Side chains at a nanobody interface with Immunity protein 51

Our target is Immunity protein 51 from Microbacteriaceae: MSERHEPATRRDFVVDGETFSLTIRADSFQFTWIKGPNPDYGFGGTLAGAGTEADRAAMLANLMTDQEATSQIRAFLKDIDPATGYLWD

Here is the starting nanobody, numbered sequentially rather than by an antibody scheme: EVQLVESGGGLVQPGGSLTLSCAASGFTFSIFDMAWYRQAPGKKRELVAYIFPGGNALYMDSVKGRFTISRDNAKNSVYLQMNSLRAEDTAVYYCAKTSYVSSRGGSSGYFYWGQGTLVTVSS

The two are predicted to dock like this:
Amino acid sequence: MSERHEPATRRDFVVDGETFSLTIRADSFQFTWIKGPNPDYGFGGTLAGAGTEADRAAMLANLMTDQEATSQIRAFLKDIDPATGYLWD
Amino acid sequence: EVQLVESGGGLVQPGGSLTLSCAASGFTFSIFDMAWYRQAPGKKRELVAYIFPGGNALYMDSVKGRFTISRDNAKNSVYLQMNSLRAEDTAVYYCAKTSYVSSRGGSSGYFYWGQGTLVTVSS
Repeated sequence: MSERHEPATRRDFVVDGETFSLTIRADSFQFTWIKGPNPDYGFGGTLAGAGTEADRAAMLANLMTDQEATSQIRAFLKDIDPATGYLWD
Repeated sequence: EVQLVESGGGLVQPGGSLTLSCAASGFTFSIFDMAWYRQAPGKKRELVAYIFPGGNALYMDSVKGRFTISRDNAKNSVYLQMNSLRAEDTAVYYCAKTSYVSSRGGSSGYFYWGQGTLVTVSS
């Protein structure tokens, strides 16, 4: 029995008319573009280091403020090719 | 292809300072999180400092107040200013891209690291 449950939080954001769902799970995060041009497209990342997994999750949640999440989403959208809905090559 | 090139490592006395640099290419630098990790002999690679695209940063307790991570999105570069260096800071330091673009539910995160730059703190 390696893993049973991981608490996850979920917050939705509307940035420049686009909806993203942020899921934070342990020390990782995932932004999923809701009803965007490409199914399940988005971005995410992970924060690893010293301390317990719970400590890192708390640190990530504290750092991923609404302002920071909005800033990341806006940066992502700015680099989207409007013809394809994917990041520019 | 993602490329991360670290530089600035070297030999320094305890109490000294170094600035590490990382030049990034092959991805849209301005939207991804970046970090510095380090690996000392016989230890696992560990996070040192983490920086979001907007400049907010996180530091491990062992380096808080001594190290500063920064980024220049116009130059596709991330930096680590290391002050008040100690022997325990001796390690290979790696620049890392810690976030990823996902499809189909984000099945894997792509950590990408450079070849590293050696920092030796010794009297």

All the structures and binding effects we discuss are computed, and none has been measured.

We begin in the binder's CDR3 loop with Tyr100 to Gly, which is predicted to impair binding. The tyrosine hydrogen-bonds to target Gln30 and lies over Gly44 and Gly45, while its backbone pairs with Gly44. With glycine, the binder has no reliable placement, so in this setting the ring may help seat the loop.

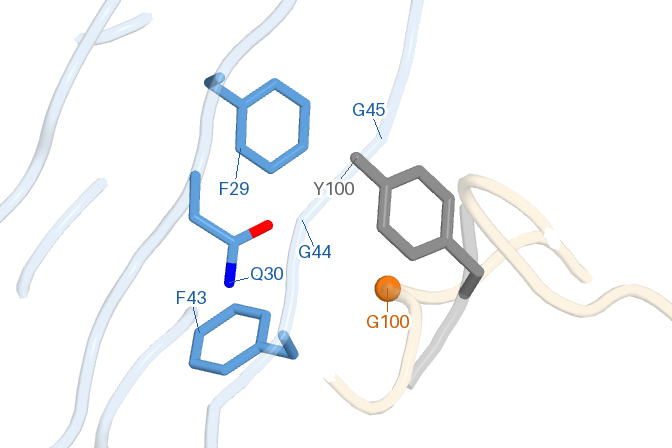
Tyr100 to Gly near target Gln30, Gly44 and Gly45, with the old side chain gray, the new residue orange and target residues blue. These views use one predicted model apiece and draw its polar contacts as dashes; the discussion ignores those that don't recur across predictions.

The start therefore remains our template, the design we build on. Val101 to Gly with Ser103 to Pro is also predicted to impair binding. In CDR3, Val101 rests against target Tyr41 and Leu87, and Ser103 grazes Asp40 and Tyr41. The candidate's position is uncertain; lost hydrophobic packing or a backbone constrained by proline could be responsible.

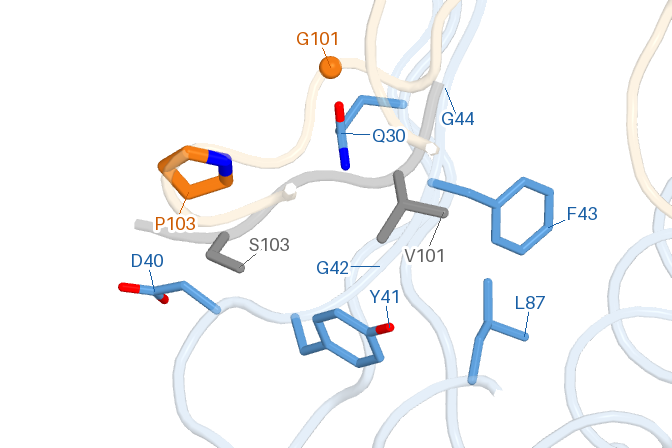
Val101 to Gly and Ser103 to Pro, overlaid on the template's pose near target Asp40, Tyr41 and Leu87.

Next come Gly54 to Asn in CDR2 and Thr98 to Ser in CDR3, together predicted to impair binding. Gly54 has no lasting contact, and Thr98 bonds to target Thr46 through its backbone, as serine also could. These contacts do not explain why no dependable complex emerges.

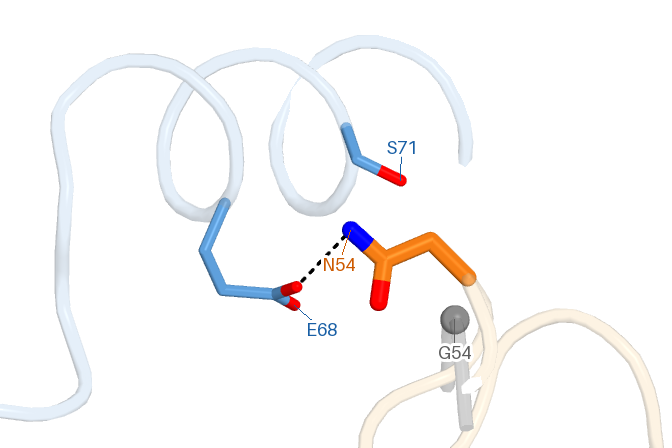
Gly54 to Asn near target Glu68 and Ser71.

Combining Phe52 to Tyr with Tyr100 to Glu is predicted to impair binding. Phe52, in CDR2, nestles among target Leu63, Met64, Glu68 and Gln72. The candidate finds no clear orientation, perhaps because a hydroxyl is awkward in that partly hydrophobic site, or because glutamate suits the target's glycines poorly.

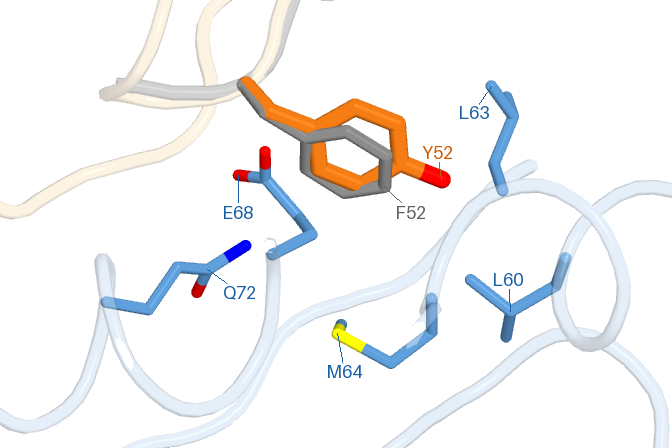
Phe52 to Tyr, overlaid on the template's pose among target Leu63, Met64, Glu68 and Gln72.

Phe32 to Leu in CDR1, paired with Tyr100 to Ile, is predicted to impair binding too. Phe32 has no consistent partner here, while isoleucine cannot reproduce the tyrosine's hydrogen bond to target Gln30. The new arrangement is unresolved, and either substitution could be at fault.

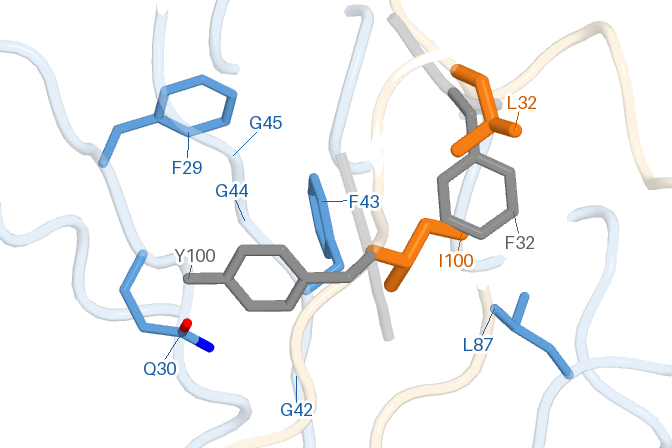
Phe32 to Leu and Tyr100 to Ile near target Gln30, Gly44 and Leu87.

For Ile31 to Asn with Phe111 to Tyr, the prediction is again impaired binding. Ile31 in CDR1 touches target Ala75, Phe76, Asp79 and Leu87, and Phe111 in CDR3 leans on Thr46. Asparagine may fit that largely nonpolar patch less well, but we have no trustworthy new contacts to compare.

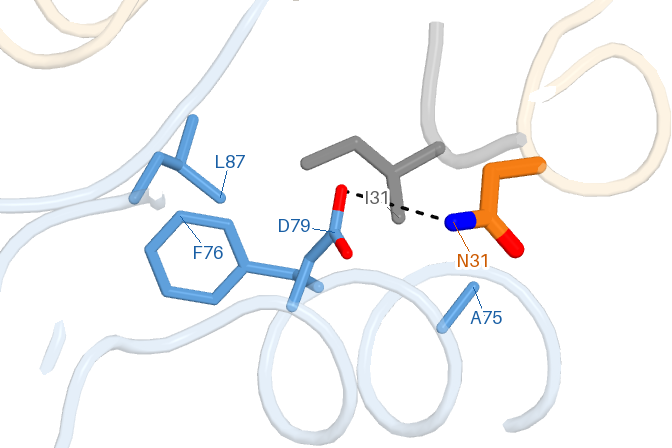
Ile31 to Asn beside target Ala75, Phe76, Asp79 and Leu87.

Now take Tyr100 to Ile with Val101 to Ile, which is predicted to impair binding and leaves the docking uncertain. The ring over target Gly44 and Gly45 gives way to a branched side chain, and the residue against Tyr41 and Leu87 grows. Either might disturb the fit of CDR3.

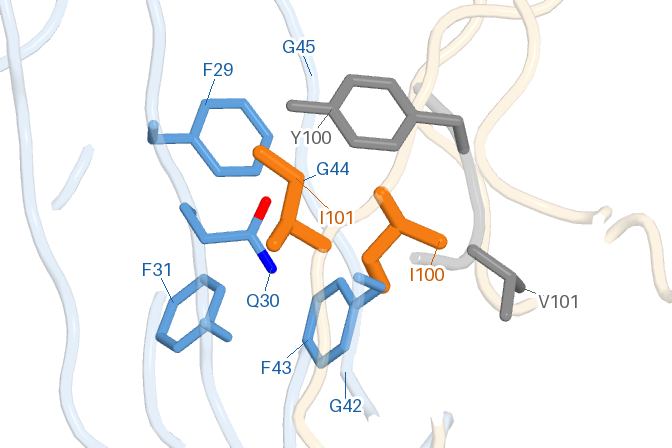
Tyr100 to Ile and Val101 to Ile, overlaid on the template's pose near target Gln30, Phe43 and Gly44.

Thr28 to Lys, alone in CDR1, is predicted to improve binding greatly. Both residues lie against target Asp79, so the contacts themselves show little difference. A positive charge near an acidic side chain is a plausible reason, although no salt bridge appears. This candidate becomes the template.

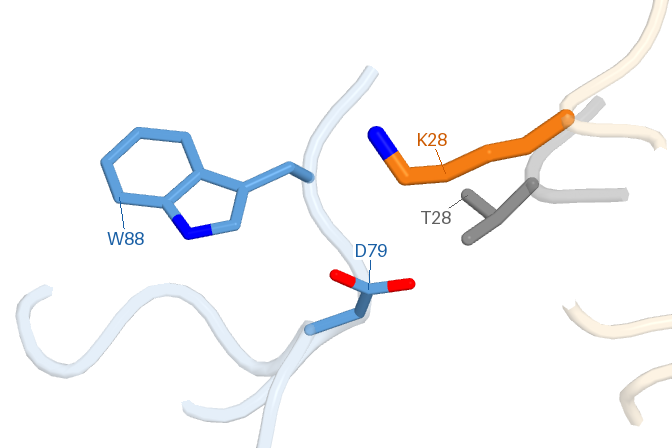
Thr28 to Lys near target Asp79 and Trp88.

On that background, Ile31 to Leu with Tyr100 to Arg is predicted to impair binding. Leucine keeps the contact with target Leu87, but arginine only brushes the strand and loses the backbone bond to Gly44. That loss may outweigh a new contact between binder Leu47 and target Met59.

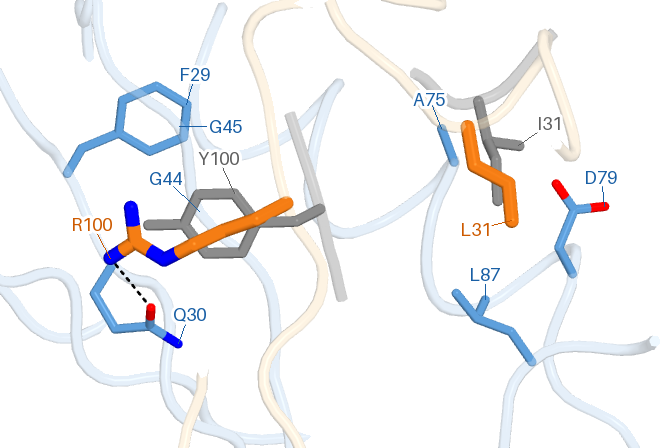
Ile31 to Leu and Tyr100 to Arg near target Gly44, Gly45 and Leu87.

Leu58 to Lys in CDR2 and Ser99 to Lys in CDR3 are jointly predicted to impair binding severely. Leu58 covers target Met59 and Leu63, and Ser99 skims Gly44 and Gly45. The candidate cannot be placed with confidence, suggesting that a long, positive side chain is unwelcome at one or both sites.

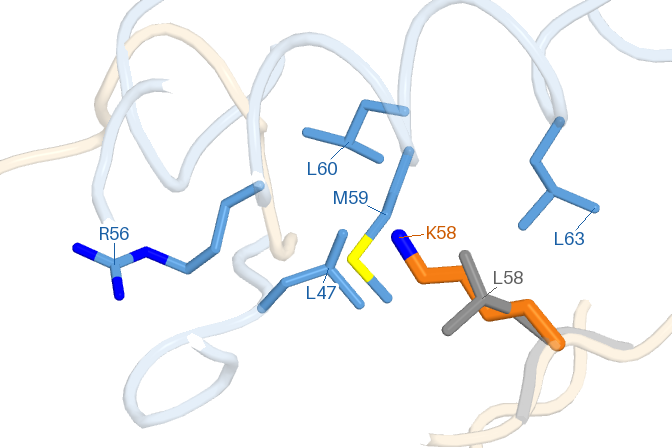
Leu58 to Lys, overlaid on the template's pose near target Arg56, Met59 and Leu63.

Leu58 to Asp with Tyr100 to Gly is predicted to improve binding greatly. Aspartate still meets target Met59 and Leu63, and glycine keeps the backbone bond to Gly44. Binder Phe32 now reaches target Leu87. In the framework, Tyr37 and Arg45 gain hydrogen bonds to the backbones of target Leu47 and Ala50, respectively, while the binder's own Leu47 leaves Ala50.

Remember that this same glycine is unfavorable in the starting design. Alongside Lys28 and Asp58 it may let the binder settle differently, though we cannot divide the credit. Both substitutions join the template.

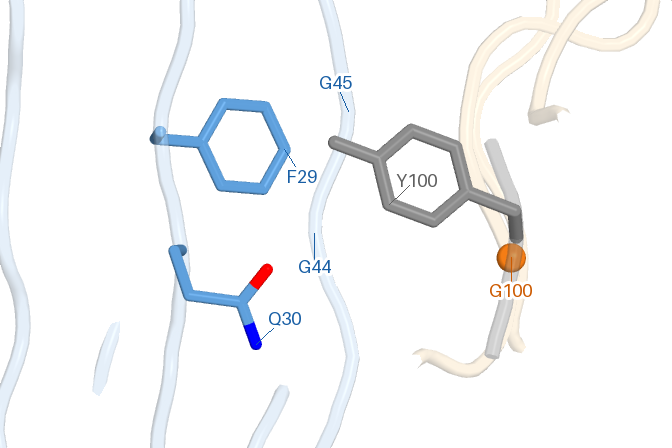
Tyr100 to Gly beside target Phe29, Gln30, Gly44 and Gly45.

With Phe52 to Trp and Tyr110 to Ser, binding is predicted to be severely impaired. Tryptophan may crowd the site formed by target Leu63, Met64 and Glu68. Serine removes a CDR3 ring that, in this template, covers target Gly44 and Gly45 and hydrogen-bonds to Gln30. No convincing placement results.

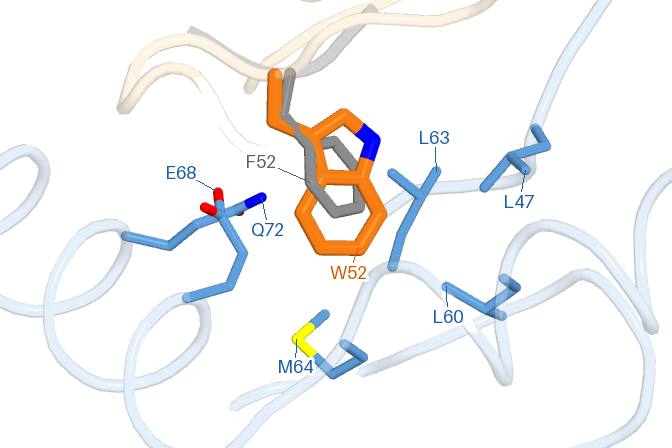
Phe52 to Trp among target Leu63, Met64 and Glu68.

Phe52 to Tyr by itself is predicted to impair binding sharply. A single added hydroxyl is enough to leave the complex ill-defined. We can infer that the site by target Leu63 and Met64 lacks either room or a suitable partner for it.

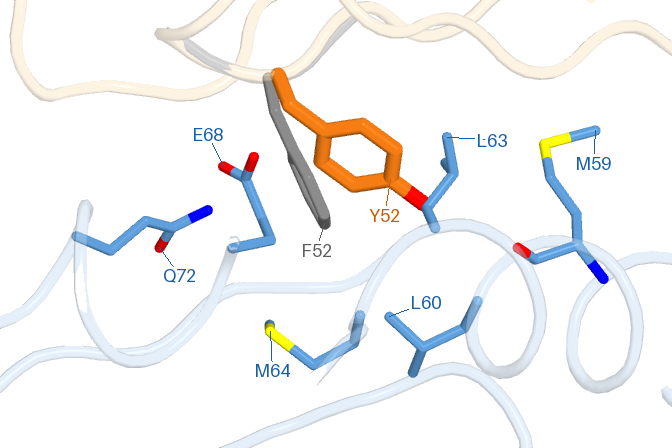
Phe52 to Tyr, overlaid on the template's pose near target Leu60, Leu63, Met64 and Glu68.

In CDR3, Ser99 to Gly with Ser102 to Asn is predicted to impair binding strongly. Position 99 touches lightly either way, but position 102 loses its hydrogen bond to target Gln30 and its backbone pairing with Gly42. Binder Tyr37 and Tyr110 lose hydrogen bonds too, so the disturbance seems to spread.

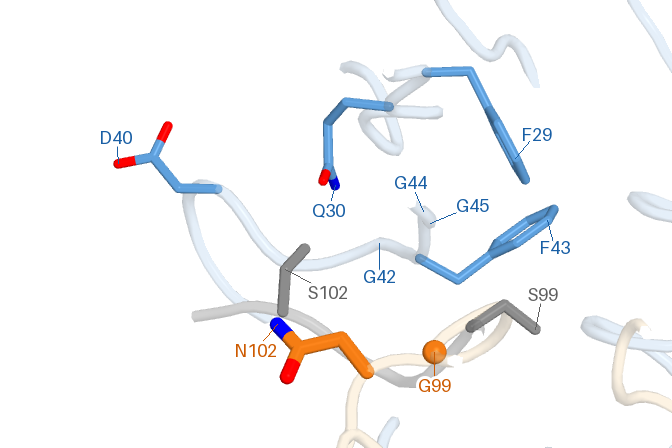
Ser99 to Gly and Ser102 to Asn near target Gln30, Gly42 and Gly44.

In CDR1, Ser30 to Arg with Ile31 to His is predicted to improve binding. Where serine has no stable contact, arginine forms a salt bridge with target Asp79. Histidine retains the packing against Ala75 and Leu87 and adds a hydrogen bond to Asp79, while binder Phe52 picks up target Phe29. Engaging the aspartate probably helps, and we carry both substitutions into the template.

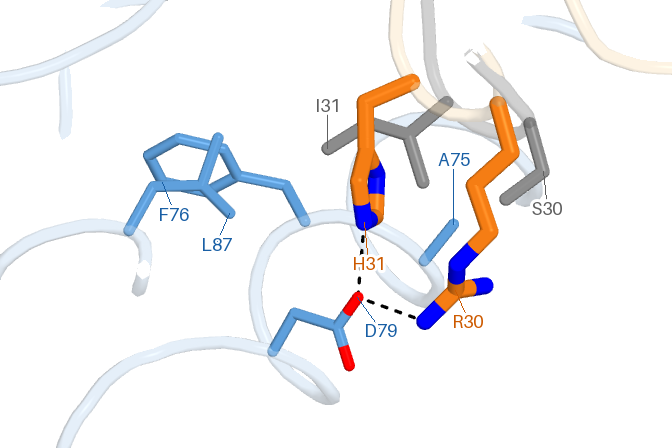
Ser30 to Arg and Ile31 to His beside target Ala75, Asp79 and Leu87.

Asp58 to Asn with Tyr110 to His is predicted to impair binding greatly. Asparagine stays against target Met59 and Leu63, but histidine gives up the tyrosine's hold on Gln30, Gly44 and Gly45. Binder Tyr37 and Met60 also lose contacts, despite gains elsewhere. That points toward position 110 without ruling out the lost charge at 58.

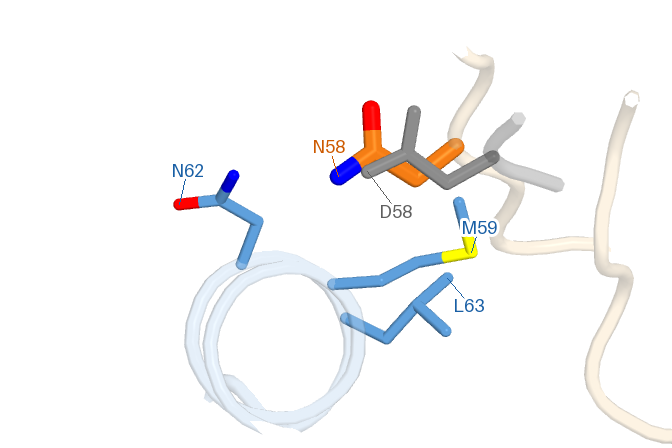
Asp58 to Asn near target Met59, Asn62 and Leu63.

A large impairment of binding is likewise predicted for Phe52 to Asn with Tyr110 to Ser. Asparagine hydrogen-bonds to target Glu68 and touches Gln72, but abandons Phe29, Leu63 and Met64. Ser110 has no regular partner, and binder Tyr37 and Met60 again lose contacts. The new polar bond apparently cannot replace the aromatic packing.

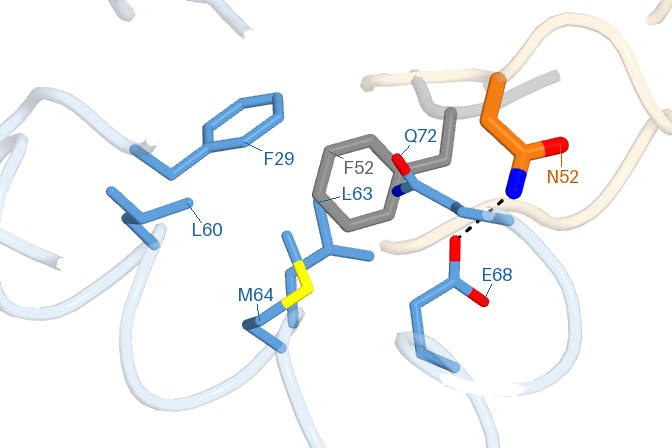
Phe52 to Asn among target Phe29, Leu63, Met64, Glu68 and Gln72.

Ser102 to Thr with Phe111 to Ser is predicted to leave binding essentially unchanged. Threonine preserves the bonds to target Gln30 and Gly42 and adds contacts with Phe43, while Ser111 nearly lets go of Thr46. Gain and loss may cancel, or both may be minor. We keep the template.

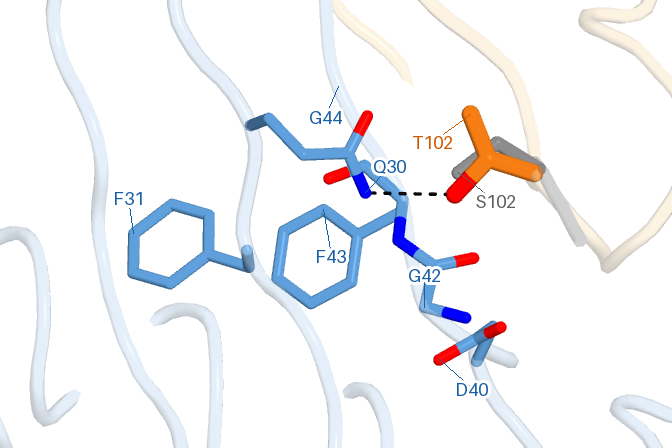
Ser102 to Thr beside target Gln30, Gly42 and Phe43.

In CDR2, Asn56 to Tyr with Asp58 to Val is predicted to impair binding severely. Tyrosine trades the hydrogen bond to target Glu68 for one to the backbone of Asn62, and lies against Leu63 and Glu68. Valine keeps Leu63 but loses Met59. Binder Arg45 also releases target Ala50, hinting at a wider shift.

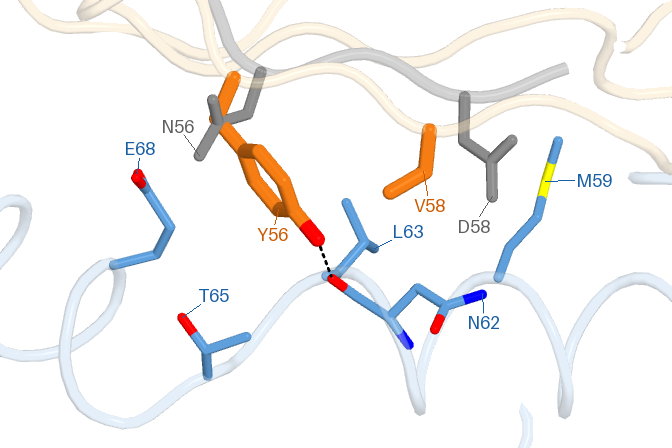
Asn56 to Tyr and Asp58 to Val near target Met59, Asn62, Leu63 and Glu68.

Our best design thus carries Thr28 to Lys, Ser30 to Arg, Ile31 to His, Leu58 to Asp and Tyr100 to Gly. Its interface is confidently modelled, and it is predicted to bind far better than the start.

Here is its sequence: EVQLVESGGGLVQPGGSLTLSCAASGFKFRHFDMAWYRQAPGKKRELVAYIFPGGNADYMDSVKGRFTISRDNAKNSVYLQMNSLRAEDTAVYYCAKTSGVSSRGGSSGYFYWGQGTLVTVSS

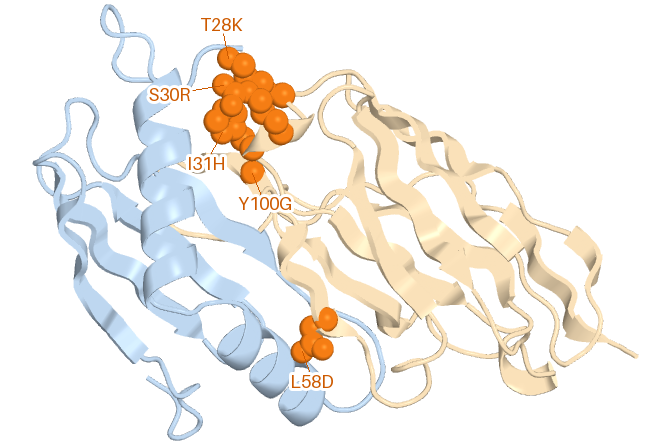
The whole final complex, with the target pale blue, the binder pale orange and side chains that differ from the start as orange spheres.

So what does this target want? The predictions favor a CDR3 whose backbone, at positions 98, 100 and 102, pairs with target Thr46, Gly44 and Gly42. Around that pairing they favor valine at 101, a small hydroxyl side chain at 102, and Tyr110 covering the target's glycines and reaching Gln30.

In CDR1, they favor positive charges and hydrogen-bond donors facing acidic residues. Arg30 and His31 engage target Asp79, while Lys28 ends up against Asp89 and bonded to the backbone of Trp88. In CDR2, they favor phenylalanine at 52 against target Phe29, Leu63 and Met64, with Asn56 bonding to Glu68 and Asp58 beside Met59. Framework Tyr37 and Arg45 extend the interface through bonds to the target's backbone.

The predictions argue against tyrosine at 52 and, less directly because the evidence comes from paired substitutions, against other replacements there, asparagine at 102 or a smaller residue at 110. They support glycine at 100 only in company with Lys28 and Asp58, so avoid assuming that a substitution carries its effect from one template to another.